# Substitutions in a minibinder against T4 beta protein

The binder covers a patch of T4 beta protein, from Bacteroidota, made of an arginine- and threonine-rich loop and the helical surface beside it. It is a 68-residue minibinder that presents three strands to this patch. All structures and outcomes described here are computed, and none comes from an assay.

Target sequence: MDTTLKYVPVFRSKQQEINVLKTFKFDKQIYPCLEIIKEFDRVPKKPTSGKQVSLFGNTKSKTFESCYTTVIKSIKAQKIFVDLPTHLRTTRNMKPESLKFFTGVVTKREKRTAYLLKLKHLSNKIIPVVSTYQQISGEVDSIFKQANDLKSHFSSIAYRIMIPTYEQDIQEIKKCIRKSDYIFVDYENDEIDENDWEALEIKKAMGDIDAHKIIHRNQIPDSTTMTGLEHRERIETIDNSLPFIHKKLGGHSFSDYVGIKKDNITEGGVQSPGFIFYDATKNSFFGYRYKYGGHKKGEVKPNLAEFETTIVPAVLGSQSVARMKTANQNYLDNNNWGWYTLNQIESGKENGRNAAKFKRISMEHYLHCIQQKLRAEEF

Starting design: KQKLIDFTKKNAGLPDGATSVDSFVPQFDENDRPVYIGLFEDDDGKLSSAFFDADSDQGKEAVRLYNA

Computed backbone of the complex, before any changes:
């Protein structure tokens, strides 16, 4: 089994998360997972009369293969998990193109497998992820069928299982799993306790399998909202213990969403007044927000300047920053893109009036800190 | 299929330009409620969507029209 892998940060195929993947240099112990949630941003096949197509900046002509080949080749990691997730739900505000892609992937096992096979020329770098179709379509042996179609093209496969179906999925996985393969045990938003009866049963059920186990949890619960953050306060509902306890759960590595909330897929712009910042010394997250005054539901003018005038100074002057500097100077060094960017915003050299940029800042900072902790063998 | 397009234009806000059904699939929405998702195209290939609650009279009629 793989003895190198310790951490699997999960990214969705959205612009700011792709930006992290393109710029971050992953140590050999860290394999990112790319969740592909859209086929590509396409140029219309039949331009509407009187409307010009953009002449530049959008190279997503083109095919699923060309789009994701470019992305995957740019990622500085030893291996990359690639998933077309089957566990996500559709939302009414998704664009029709996104709905078409997502419903095709979710409802059709063969179509999902065909998308993964479009990336087989990258087999030296990617590990395709498979999941059951039983709860989606009722298809018997759907995991085995996917594995059988992919094994001749990929030396490793990852089997992503959800807790409600773990017992049946593990039995099917035992029929086809190899030592070179991986099991993703996805706890989603569940509370984790190594002494919980369900956690003990899952550990027992997978314990006989000679393959690498990855314990995944969404760090940030659904109850946490950016509008609900208390400025400068520790977010007590976030439990980031997984790095320390994943081995007691039967795991060899741990996995998370890189310090951000796993929201439903949305295509509309909603202004967020908040920022979540990791404190590496306390292994905890602190909330920062500006007053959402004047911006109630139905108001169209967000106060994005407050990211620069309220949030950035509060973070830079925080006890979290002071603790991290004292504990390990590498937490907040020039290689930390999130920290560097916060300082550039404070000095006026970088624009901070962009909520999406702060999502990237959160991710880059968390990821940098976890990489430092792995180098120090803290888990 | 034309009856479903006409029904959807009348009852679910589908644009008047829609001329064909691309797909009509069962799914679950963000609240785990059963839905059907209709995808429709105009003559230029532009996609539109409509959601039908599977347990509603409207949703049952949409399913019937699709299968007719």
């Amino acid at each position: 089994m793989d003895t190198t892998l310790k951490y699997v940060p999960v990214f969705r195929s959205k612009q700011q998360e792709i930006n992290v993947l393109k710029t971050f240099k992953f140590d050999k112990q860290i394999y990112p997972c790319l969740e592909i949630i859209k086929e590509f941003d396409r140029v219309p096949k039949k331009p509407t009369s009187g409307k010009q197509v953009s002449l530049f900046g959008n190279t997503k002509s083109k095919t699923f293969e060309s789009c994701y080949t470019t992305v995957i080749k740019s990622i500085k990691a030893q291996k990359i998990f690639v998933d077309l997730p089957t566990h996500l739900r559709t939302t009414r505000n998704m664009k029709p193109e996104s709905l078409k892609f997502f419903t095709g992937v979710v409802t059709k096992r063969e179509k999902r497998t065909a998308y993964l096979l479009k990336l087989k020329h990258l087999s030296n770098k990617i590990i395709p992820v498979v999941s059951t179709y039983q709860q989606i379509s009722g298809e018997v042996d759907s995991i085995f069928k996917q594995a059988n179609d992919l094994k001749s093209h990929f030396s490793s496969i990852a089997y992503r299982i959800m807790i409600p179906t773990y017992e049946q999925d593990i039995q099917e996985i035992k029929k086809c799993i190899r030592k070179s393969d991986y099991i993703f045990v996805d706890y989603e938003n569940d509370e984790i306790d190594e002494n919980d009866w369900e956690a003990l049963e899952i550990k027992k059920a997978m314990g006989d399998i000679d393959a690498h186990k990855i314990i995944h949890r969404n760090q940030i619960p659904d109850s946490t909202t950016m509008t609900g953050l208390e400025h400068r306060e520790r977010i007590e509902t976030i439990d980031n213990s997984l790095p320390f306890i994943h081995k007691k759960l039967g795991g060899h590595s741990f996995s998370d969403y890189v310090g951000i909330k796993k929201d439903n897929i949305t295509e509309g712009g909603v202004q967020s007044p908040g920022f979540i910042f990791y404190d590496a010394t306390k292994n905890s997250f602190f909330g920062y927000r500006y007053k959402y005054g004047g911006h109630k539901k139905g108001e169209v003018k967000p106060n994005l300047a407050e990211f620069e005038t309220t949030i950035v100074p509060a973070v830079l002057g925080s006890q979290s920053v002071a603790r991290m500097k004292t504990a390990n100077q590498n937490y907040l060094d020039n290689n930390n893109w999130g920290w560097y960017t916060l300082n550039q915003i404070e000095s006026g050299k970088e624009n901070g009036r962009n909520a999406a940029k702060f999502k990237r800042i959160s991710m880059e900072h968390y990821l940098h800190c976890i990489q430092q902790k792995l180098r120090a063998e803290e888990f | 299929k034309q009856k479903l397009i006409d029904f959807t234009k009348k009852n679910a806000g589908l644009p008047d330009g829609a001329t064909s059904v691309d797909s009509f699939v069962p799914q679950f929405d963000e609240n785990d409620r059963p839905v059907y998702i209709g995808l429709f195209e105009d003559d230029d290939g532009k996609l539109s969507s409509a959601f039908f609650d599977a347990d509603s009279d409207q949703g049952k009629e949409a399913v019937r029209l699709y299968n007719a």

Initially, binder I37, L39, L47 and F51 supply much of the nonpolar packing around target P96 and L99, while binder acids pair with target R89, R92 and K100. Each design is built on, and compared with, the best so far, called the current lead. Substitutions are always in the binder, and residues numbered above 68 belong to the target.

## K1S

Binder K1 lies at the N-terminus and makes no lasting contact with the target. The serine design outperforms the starting sequence in silico and becomes the current lead. S1 is also clear of the target. Binder F51 adds packing against target T90, but the contacts do not explain how so remote a substitution helps.

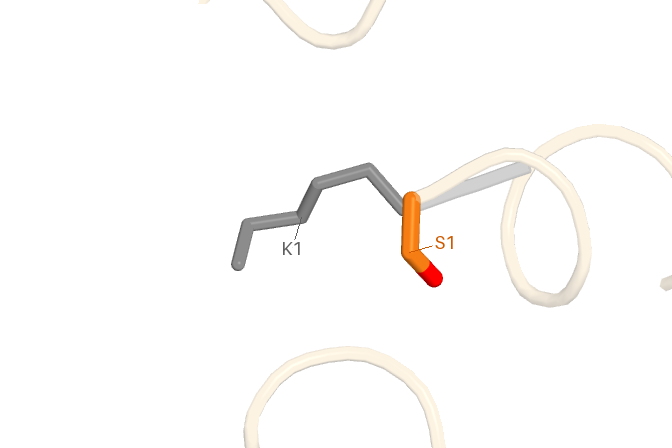
K1S, with the old binder overlaid on the new pose and no target residue near enough to draw; close-ups show old side chains in gray, new ones in orange and target residues in blue. Only one of the repeated predictions is pictured each time, with dashes for its possible hydrogen bonds; the text goes by what most predictions agree on, which may be fewer bonds.

## D22W

D22, on the first strand, lies against target K100 and forms a salt bridge with it. Tryptophan here is predicted to destabilize the complex severely. W22 still touches the lysine but cannot pair with its charge, which suggests that extra surface is a poor replacement for the salt bridge.

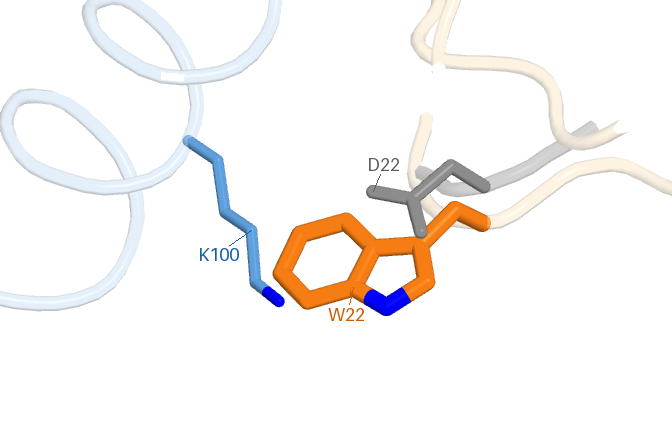
D22W beside target K100.

## L39K

L39, on the second strand, rests on target P96, L99 and K100. The lysine design is predicted to bind far worse. It has no reliable pose, so its contacts are unknown. A positive charge is probably unwelcome on this nonpolar patch, especially next to K100.

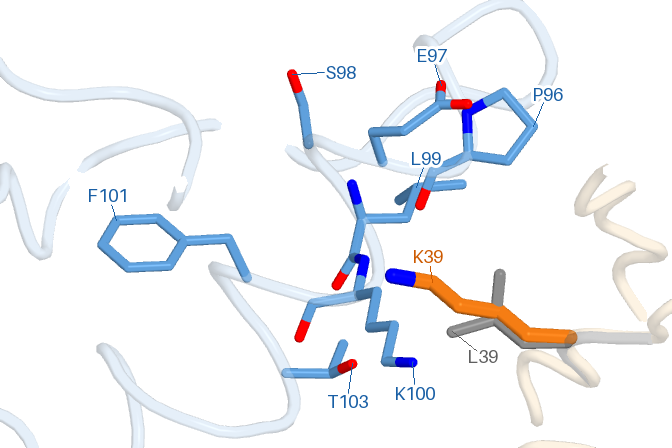
L39K overlaid on the earlier pose, with target P96, L99, K100 and their neighbors.

## V25F

V25, on the first strand, contacts target T103. With phenylalanine, the design underperforms by a wide margin in silico. F25 meets the same threonine and finds no further partner, so the ring may be too bulky for the space over the helix.

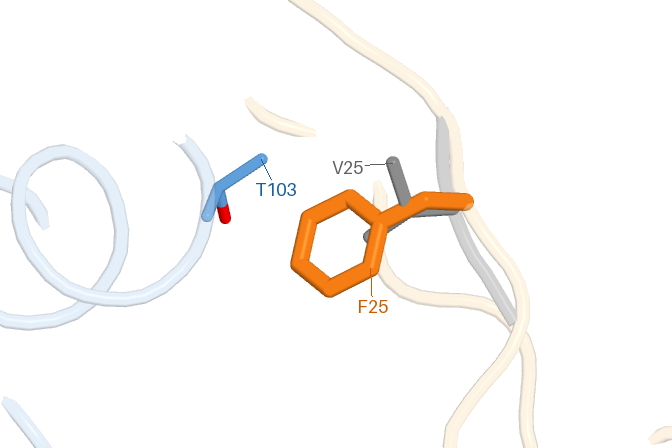
V25F near target T103, with the old binder overlaid on the new pose.

## S48Y, S49Y and F51Y

On the third strand, S48 grazes target P96, S49 grazes M94, P96 and L99, and F51 packs against T90, T91, R92 and L99. Tyrosine at all three positions is predicted to destabilize the complex greatly. No pose can be assigned with confidence. Crowding by the new rings or burial of a hydroxyl could be responsible, but the effects cannot be separated.

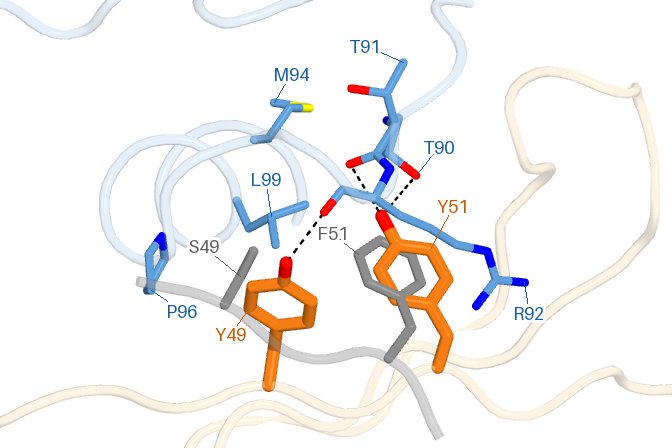
F51Y and S49Y with target T90, T91, R92, M94, P96 and L99.

## D29R, S48V and F51S

D29, on the first strand, lightly touches target T90 and R92. S48 skims P96, and F51 spans the target loop and L99. The combination is predicted to bind much worse. Its placement is uncertain. Removing the ring and bringing a positive charge near R92 are both plausible causes.

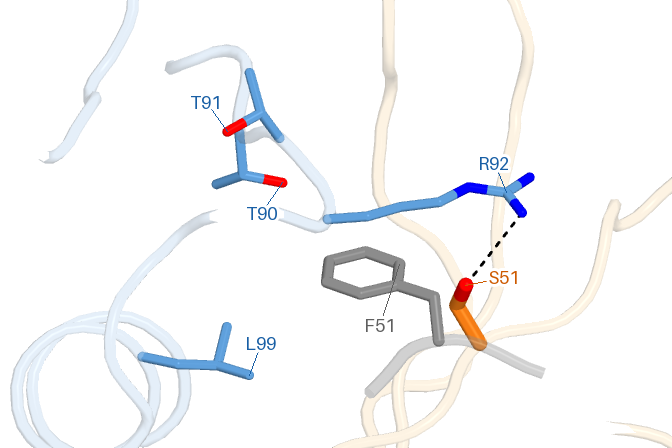
F51S with target T90, T91, R92 and L99.

## E30T

E30, in a binder loop, packs against target T91, hydrogen-bonds to R89 through a backbone group and pairs backbone to backbone with T90. The threonine design underperforms the current lead in silico. T30 touches target N264 instead, and binder F28 loses its hydrogen bond to T90. The β-branched residue may shift the binder backbone away from the target loop.

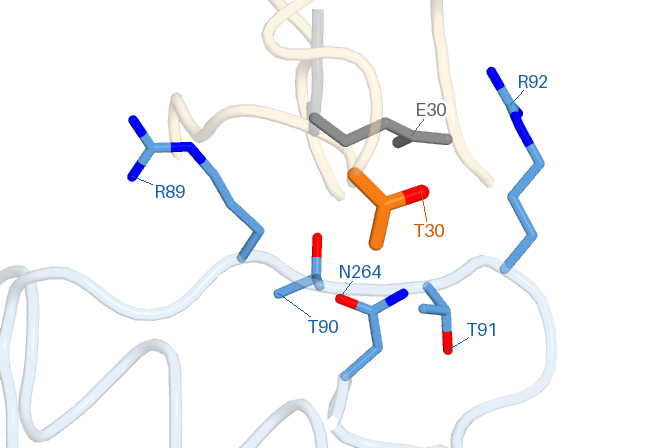
E30T with target R89, T90, T91, R92 and N264.

## F51M

Here F51, which covers target T90, T91, R92 and L99, is replaced alone. Methionine is predicted to destabilize the complex markedly. M51 retains only R92, and new contacts elsewhere, a salt bridge from binder E41 to target K100 and packing of S49 on P96, do not compensate. A broad, rigid ring seems to bridge loop and helix better than a flexible chain. Its loss may also have contributed in the F51S combination.

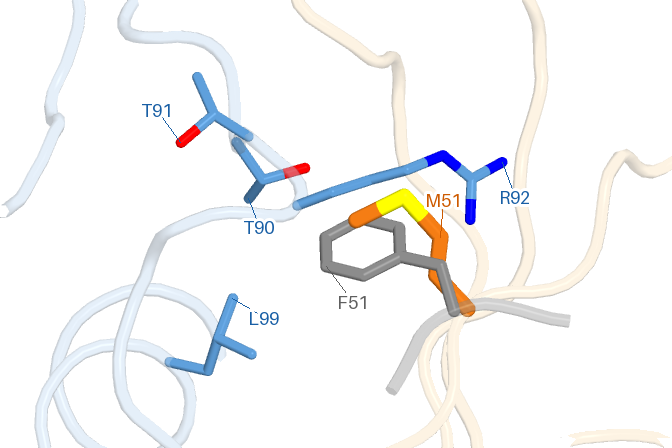
F51M with target T90, T91, R92 and L99.

## V35Y

V35, on the second strand, only brushes target R92. Tyrosine is predicted to stabilize the complex, and this design becomes the current lead. Y35 lies against R92 and hydrogen-bonds to T90, including its backbone, while binder S49 settles onto P96. Binder Q27 loses its packing on T90, and F28 and E30 lose their hydrogen bonds to it. The tyrosine's reach, with a ring for the arginine and a hydroxyl for the threonine, apparently outweighs these losses.

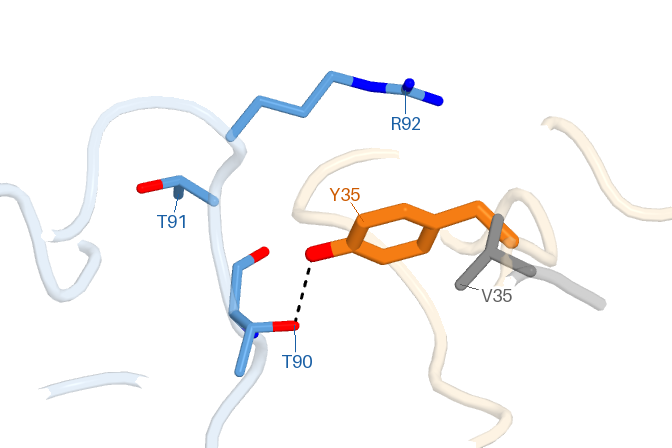
V35Y with target T90, T91 and R92.

## D32E, I37W and D53E

On the second strand, D32 forms a salt bridge with target R89, and I37 contacts T90 and L99. D53, on the third, pairs with R92. This design falls far behind the current lead in silico and has no dependable pose. Tryptophan may overfill the interface, or the longer acids may misplace their charges; no single substitution can be blamed.

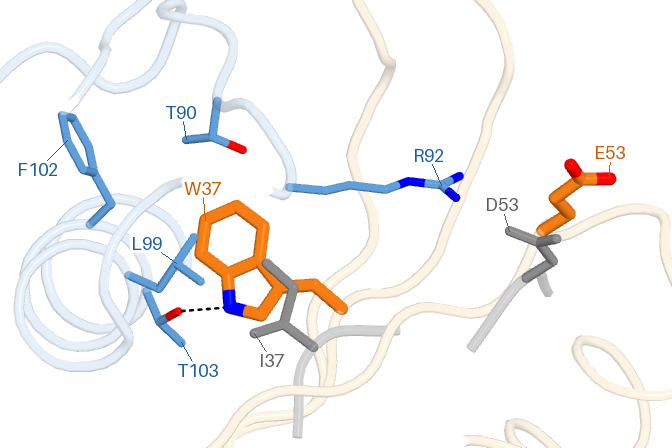
I37W and D53E with target T90, R92, L99, F102 and T103.

## L39M

L39, seated on target P96, L99 and K100, is now exchanged for another nonpolar residue. The design is predicted to bind far worse. M39 keeps P96 and L99 but loses K100. Since lysine and methionine are both unbranched, the site appears to favor leucine's compact, branched shape as well as its nonpolar character.

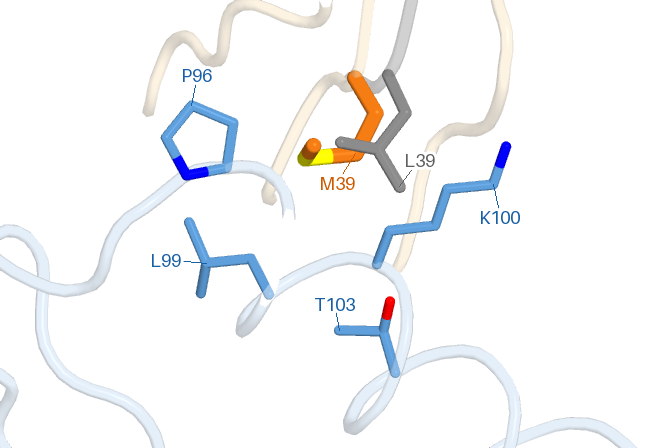
L39M with target P96, L99, K100 and T103.

## D22G, E30I and F51Q

In the current lead, D22 pairs with target K100, E30 touches N264, and F51 packs against R92 and L99. Together, the substitutions are predicted to destabilize the complex strongly. The pose is unresolved. Losing both the salt bridge and the ring is a likely cause, in line with D22W and F51M, though their shares are unknown.

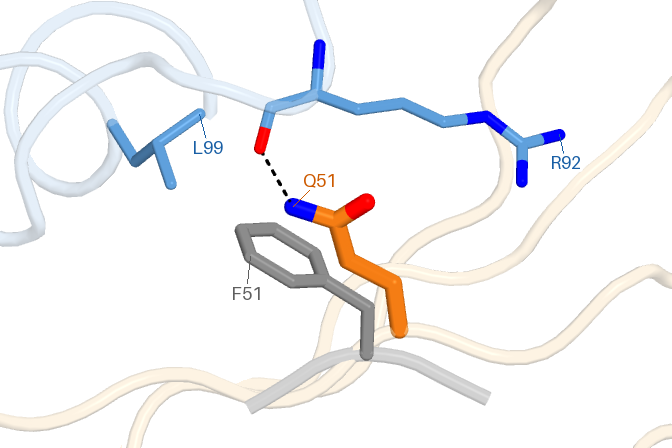
F51Q with target R92 and L99.

## V25A, Q27M and E41Y

V25 and Q27, on the first strand, both contact target T103, while E41, on the second, barely reaches K100. The design is predicted to bind better and takes over as the current lead. A25 keeps T103, M27 extends across T90, T103 and V106, and Y41 hydrogen-bonds to K100. Binder F28 also pairs backbone to backbone with T90. Alanine may leave room for methionine to cover the nonpolar parts of the helix, but the gain belongs to the set as a whole.

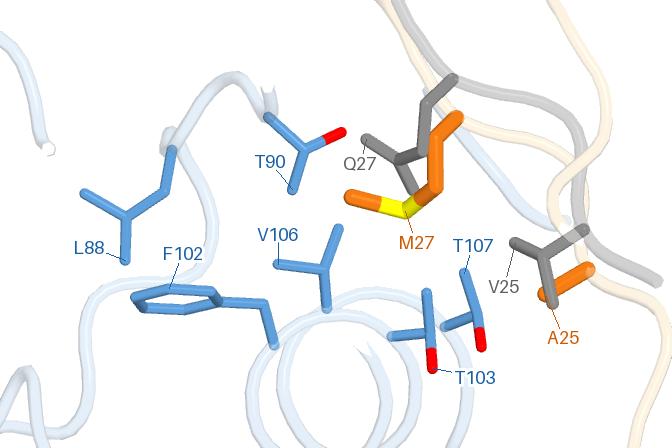
Q27M and V25A with target T90, T103, V106 and nearby residues.

## D53E

The salt bridge partner of target R92, D53, is now changed alone. Glutamate is predicted to destabilize the complex. E53 scarcely touches R92, and binder Y35 loses its hydrogen bond to the T90 backbone. Because the charge is unchanged, the extra methylene probably disturbs the geometry around the arginine.

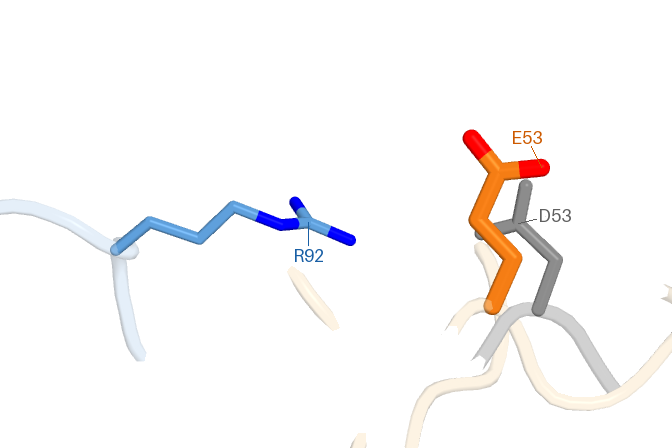
D53E beside target R92.

## M27Q, Y35V and D43E

M27 covers target T90, T103 and V106, Y35 engages T90 and R92, and D43, in a loop, has no persistent target contact. This design, which restores two starting residues, underperforms heavily in silico. Q27 contacts only T103, with a hydrogen bond, V35 hardly meets R92, and E43 stays clear. Binder A25 loses T103, although F28 and E30 make backbone hydrogen bonds with T90. Removing the tyrosine probably contributes, given its earlier benefit alone, and reduced packing at position 27 may add to the cost.

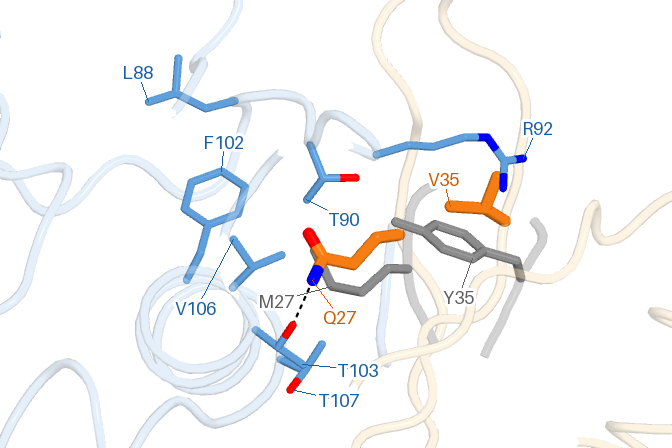
M27Q and Y35V with target T90, R92, T103, V106 and nearby residues.

## Overall best design

The best design carries K1S, V25A, Q27M, V35Y and E41Y. It is predicted to bind far better than the starting design, and its interface is modelled with confidence.

Final design: SQKLIDFTKKNAGLPDGATSVDSFAPMFDENDRPYYIGLFYDDDGKLSSAFFDADSDQGKEAVRLYNA

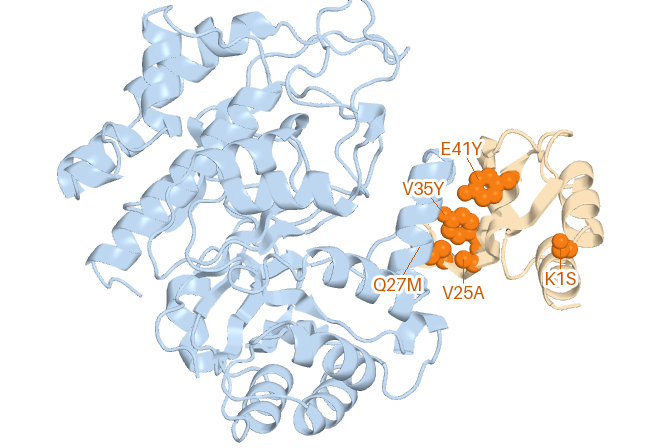
The final complex, with the target in pale blue, the binder in pale orange and side chains that differ from the start as orange spheres.

## What the target wants

The predictions favor a closely fitted nonpolar center: binder leucine 39 on target P96, L99 and K100, and phenylalanine 51 across R92 and L99. I37 and L47 add packing, though neither is varied alone. Tyrosine suits position 35, where it both covers R92 and hydrogen-bonds to T90. A small residue at 25, methionine at 27 and tyrosine at 41 are favored as a group.

Around this center, the predictions favor aspartates at 22 and 53, paired with target K100 and R92. D32 pairs with R89, but its own contribution is untested. Glutamate is preferred to threonine at 30. They disfavor large aromatics at 22 or 25, lysine at 39, and even conservative exchanges such as methionine at 39 or 51 and glutamate at 53.